Interviewer: How does a small helical binder grip a site where exposed leucines, prolines and backbone groups lie among charged side chains? That is the problem posed by this HIT-like protein from Kickxellaceae.

The target sequence is MPSTELAGSHSAAQTLPDELVSQKQPGREGVTRQFTWPEVKKVVAANRLELLGRVTPKELAYREDMRQIREKYGSVVNYIRNVKLADFIADDLAEHLMILNDYPYALPEDAAHYIVWSKKTLTPGIVPDPAVREIIVTRLDELIGQGKYEWVWFVNPLHLQSIPEVVHGHLIVQRL

The starting 73-residue minibinder is MDDDDWEDARQDLKVQIREKLGMSYDELYRSLVKAAGLSENQPREQAKELLRKMLDEAAERGIDVSRMRRLLR

Designer: It has to cover the greasy surface while giving nearby polar groups suitable partners. Here the binder's first helix lies along the target's stretch from L158 to P164, its second meets target H159 and E50, and its third covers L158 and H159. All the structures and binding effects we discuss are computed, and none is measured.

Interviewer: Each variant is compared with the baseline, the best design so far. What does E7Q do in the binder's first helix?

Designer: It ranks lower. E7 rests against target S162. Glutamine keeps that contact, hydrogen-bonds to Y62 and reaches M66, while binder D5 and R10 gain hydrogen bonds and N41 loses target G125. Extra contacts do not ensure a predicted gain. Removing a negative charge near the target's R63 and R70 may be the cost.

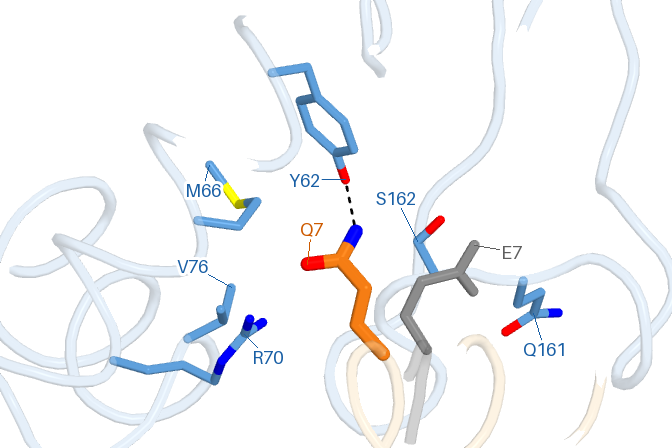
E7Q near target Y62, M66 and S162, with the old side chain gray, the new one orange and target residues blue. Each close-up shows one of several predicted models, with close polar atoms joined by dashes; the text counts only contacts that most of the models share.

Interviewer: And R18W/Y29N, in the first and second helices?

Designer: Predicted binding is greatly reduced. W18 lies against target P26, as arginine does. N29 still touches target H159 and adds a hydrogen bond to it, but binder L51 loses its contact with that histidine. A small amide may cover H159 less well than a tyrosine ring, though either mutation could be responsible.

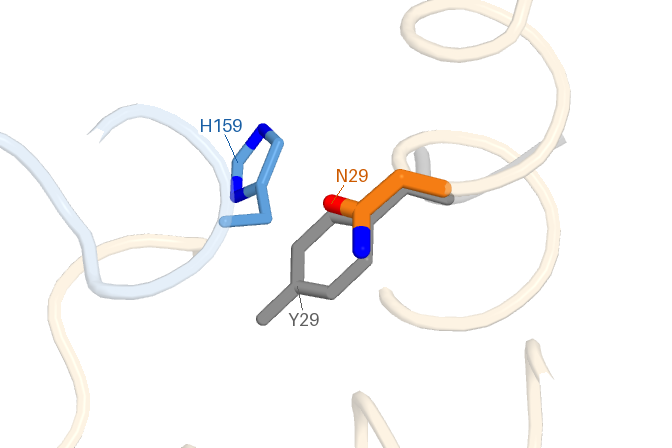
Y29N beside target H159.

Interviewer: What about D5W, in the loop before the first helix?

Designer: It comes out behind in the prediction. Aspartate forms a salt bridge with target R70. Tryptophan spreads across Y62, M66, R70 and V76 but cannot pair with the charge, and binder W6 loses target L158. The wider coverage apparently fails to repay those losses.

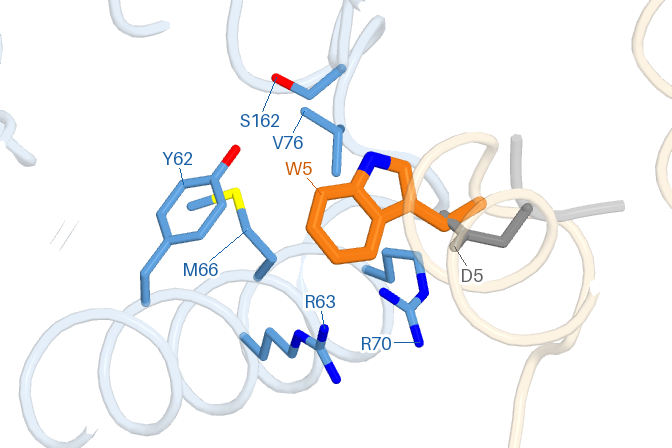
D5W among target Y62, M66, R70 and V76.

Interviewer: How does D5E/N41P fare, with both mutations in loops?

Designer: It is a large predicted loss, and the binder cannot be placed reliably. In the baseline, D5 pairs with target R70 and N41 lies against target P124 and G125. Glutamate lengthens the acid and proline restricts the backbone, but their effects cannot be separated.

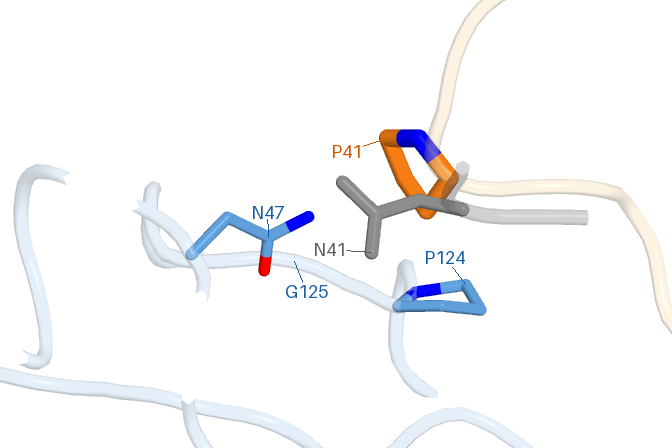
N41P with target N47, P124 and G125.

Interviewer: Suppose one aromatic replaces another, with W6Y in the first helix?

Designer: That is predicted to be damaging. Tryptophan touches target L158, S162 and P164 and hydrogen-bonds to the backbone of Q161. Tyrosine keeps only P164, and a new salt bridge from binder D12 to target R28 does not make up the difference. The indole's breadth and its NH donor both seem to suit this loop.

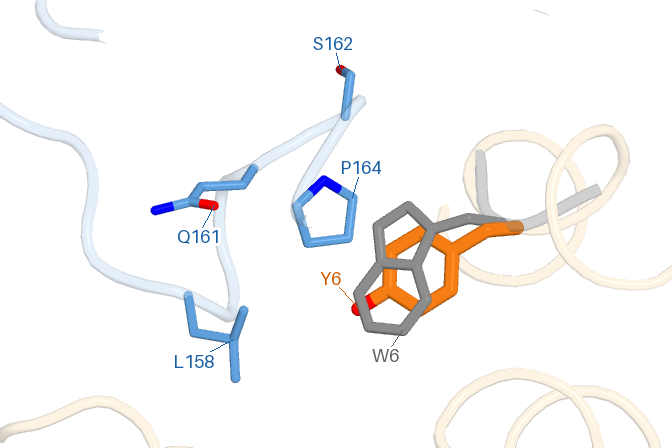
W6Y with target L158, Q161, S162 and P164.

Interviewer: What happens with K48L in the third helix?

Designer: The variant ranks lower. Both side chains touch target L158, but with leucine, binder W6 loses L158 and binder N41 loses target G125. Pairing two leucines sounds sensible, yet the substitution may disturb how its neighbours sit.

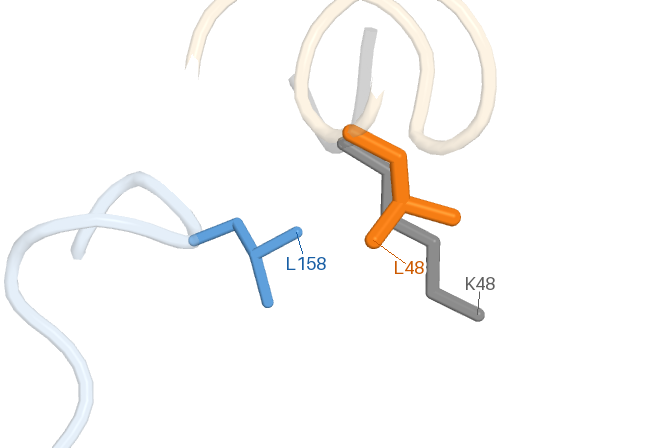
K48L beside target L158.

Interviewer: And D5T/R44H, in the opening loop and third helix?

Designer: Predicted binding is reduced. Threonine still touches target R70 but forms no salt bridge. R44 lies against target P164 and hydrogen-bonds to its backbone, whereas the shorter histidine touches L158 instead. Each mutation gives up a polar interaction, so either could contribute.

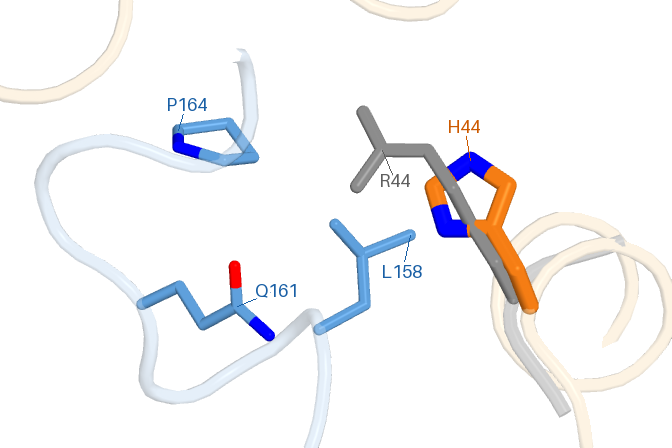
R44H with target L158, Q161 and P164.

Interviewer: What does reversing a charge with E7K do?

Designer: It falls far behind in the prediction. The glutamate sits against target S162, while the lysine variant has no dependable modelled arrangement. Together with E7Q, this suggests that the position prefers negative charge: a neutral amide does worse, and a positive side chain much worse.

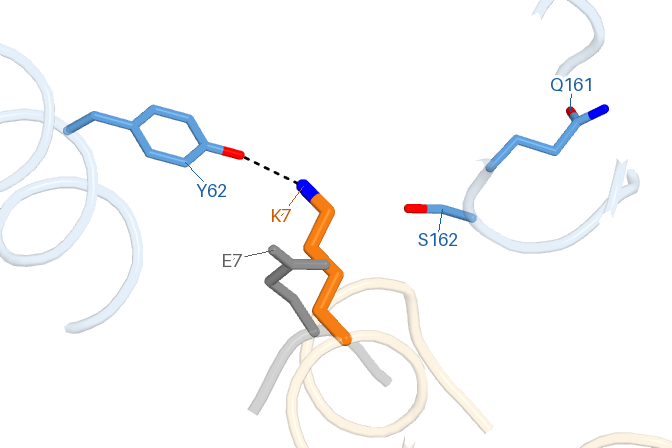
E7K near target Y62, Q161 and S162.

Interviewer: D5E/R10K preserves both charges. How does it rank?

Designer: Far lower, with no trustworthy model of the complex. Baseline R10, in the first helix, hydrogen-bonds to the backbone of target H159 and rests on L160. Lysine lacks its flat, multi-donor guanidinium. However, both variants containing D5E fare very badly, so a longer acid facing target R70 could also be the cause. Neither mutation appears alone.

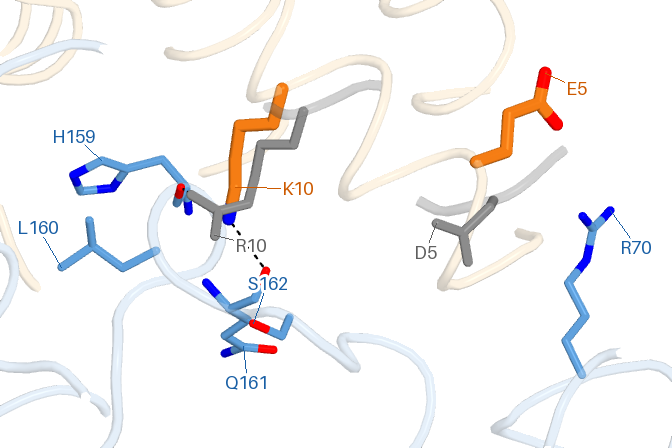
R10K and D5E with target R70, H159, L160, Q161 and S162.

Interviewer: What about exchanging neighbouring acids in the first helix, E7D/D8E?

Designer: Predicted binding is improved, and this becomes the baseline. D7 keeps the charge and the contact with target S162. D8 has no consistent partner, but the longer E8 forms a salt bridge with target R70. Binder R10 also gains a hydrogen bond to S162 while losing L160. The new bridge is a plausible reason, although the pair shares the credit.

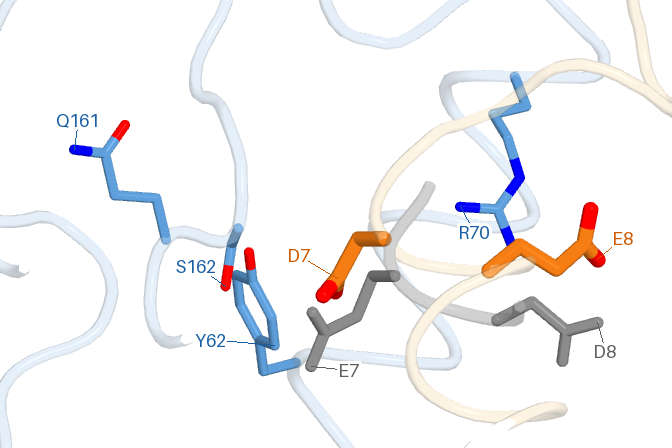
E7D and D8E with target Y62, R70, Q161 and S162.

Interviewer: From there, what does R44F/L51R do in the third helix?

Designer: It is predicted to be severely damaging, leaving the binder's placement uncertain. In this baseline R44 only grazes target L158 and P164, while L51 sits against L158 and H159. Putting a charge into that largely nonpolar contact is a likely problem, though phenylalanine may contribute too.

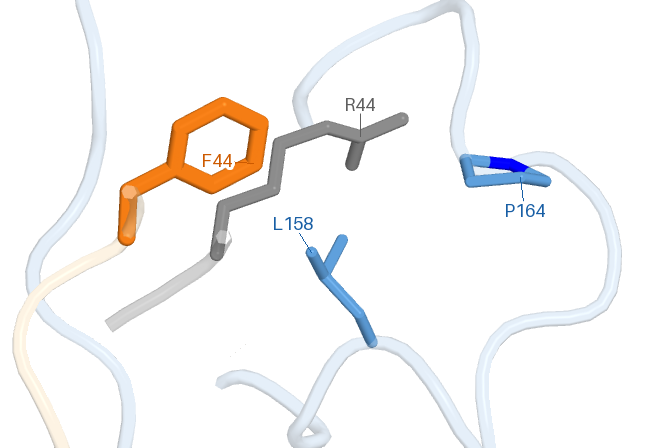
R44F near target L158 and P164.

Interviewer: And an unbranched, uncharged side chain with K48M?

Designer: It comes out behind in the prediction. Lysine now only brushes target L158, and methionine makes fuller contact, so the contacts do not explain the result. Since leucine also ranks lower, lysine's charge or its liking for water may matter here.

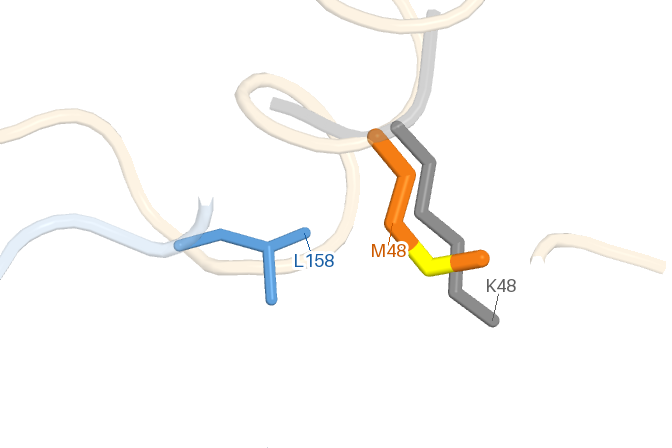
K48M beside target L158.

Interviewer: How about D7S/D26H, in the first and second helices?

Designer: That gives a predicted loss. Serine exchanges the contact with target S162 for glancing ones with S162 and R70. D26 sits against target E50, another acid, and histidine looks a better match, hydrogen-bonding to E50 and H159. Losing the charge at position 7 may outweigh that, consistent with E7Q and E7K, but D26H is not assessed separately.

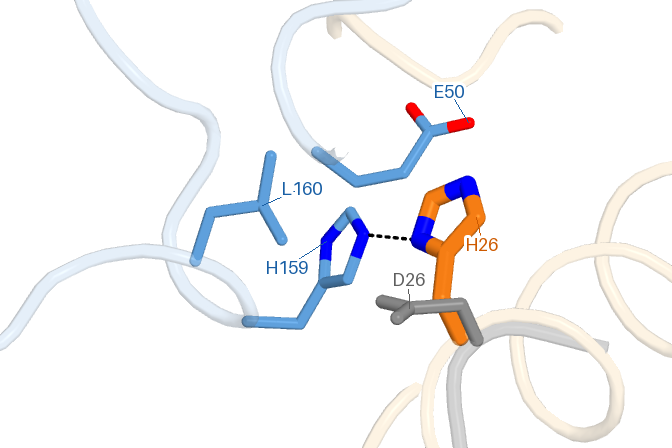
D26H with target E50, H159 and L160.

Interviewer: What does L51M do in the third helix?

Designer: It ranks higher and is carried forward. Methionine touches the same target residues as leucine, L158 and H159, and binder R44 now settles against L158. A flexible, unbranched chain may fit this surface more closely while keeping it nonpolar.

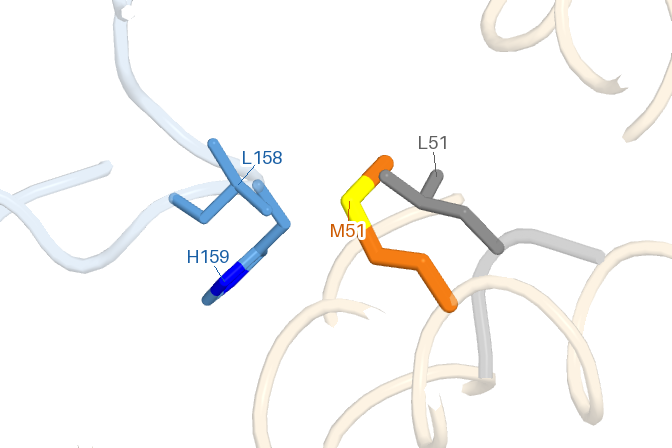
L51M against target L158 and H159.

Interviewer: And D26L/Y29T, both in the second helix?

Designer: Predicted binding is sharply reduced, and no reliable bound arrangement emerges. In the baseline, D26 touches target E50 and Y29 lies against H159. Leucine offers E50 no polar partner, and threonine removes the ring. Both variants that shrink Y29 rank far lower, which points to the ring, although each carries a second mutation.

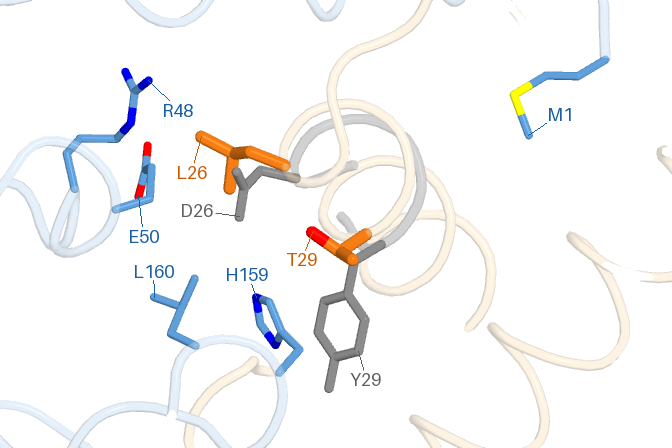
D26L and Y29T with target R48, E50, H159 and L160.

Interviewer: What about D3Y, near the binder's amino terminus?

Designer: It is predicted to be tolerated, ranking about the same, so the baseline keeps D3. Neither side chain makes lasting contact with the target, which probably explains why such a different chemistry matters so little.

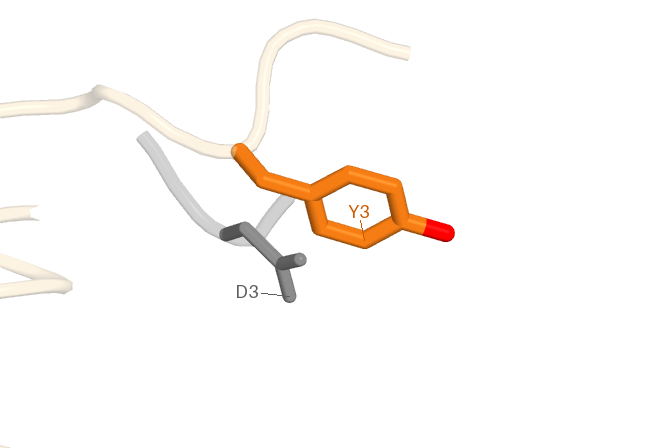
D3Y, with no target residue close enough to be drawn.

Interviewer: And Q42A, in the loop before the third helix?

Designer: It is predicted to be advantageous and joins the baseline. Glutamine and alanine both just skim target P124, so the contacts offer no explanation. An effect on the loop's shape is possible, but speculative.

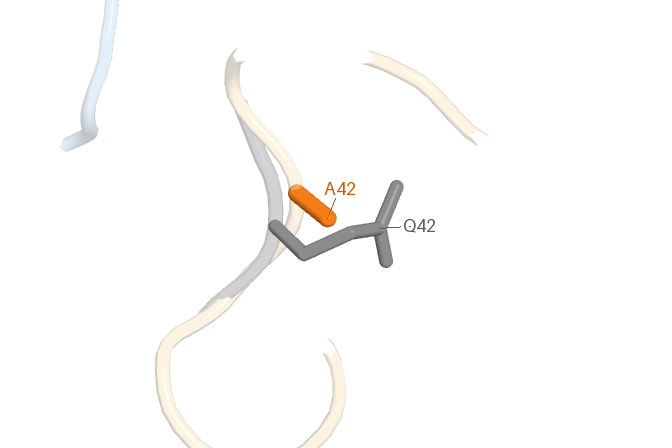
Q42A, with no target residue near enough to be shown.

Interviewer: Which design ranks highest overall?

Designer: The one carrying E7D/D8E/Q42A/L51M. It comes out far ahead of the start in the prediction, with a confidently modelled interface.

Its sequence is MDDDDWDEARQDLKVQIREKLGMSYDELYRSLVKAAGLSENAPREQAKELMRKMLDEAAERGIDVSRMRRLLR

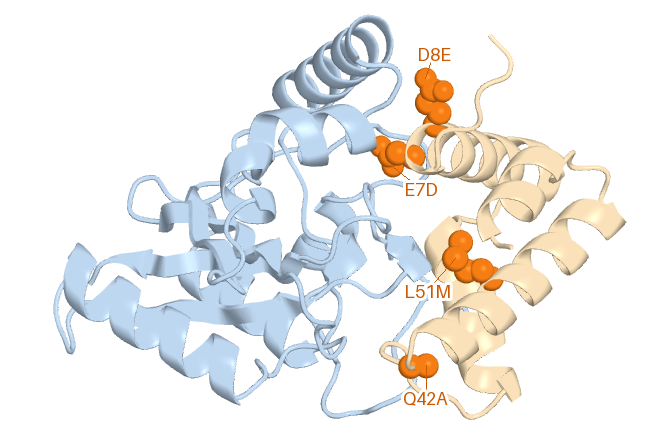
The final complex, with the target pale blue, the binder pale orange and side chains that differ from the start as orange spheres.

Interviewer: So what does this target want from a binder?

Designer: The predictions favor close coverage of its stretch from L158 to P164. Binder W6 supplies a broad ring and a backbone hydrogen bond, while R10 hydrogen-bonds to S162 and the backbones of H159 and Q161. Y25 and Y29 put aromatic rings against target H159, and flexible, nonpolar M51 spans L158 and H159, with binder R44 and A47 also on L158.

Around that core, they favor acids at binder positions 5, 7 and 8, with D5 and E8 pairing with target R70, and binder R30 pairs with target E50. Lysine is preferred at binder position 48 and alanine at 42, for less clear reasons.

They argue against removing or reversing the charge at position 7, replacing W6 with tyrosine, trading the D5 salt bridge for bulk, or putting leucine or methionine at 48. On the weaker evidence of paired mutations, also avoid lengthening D5, shrinking Y29 or placing a charge at 51.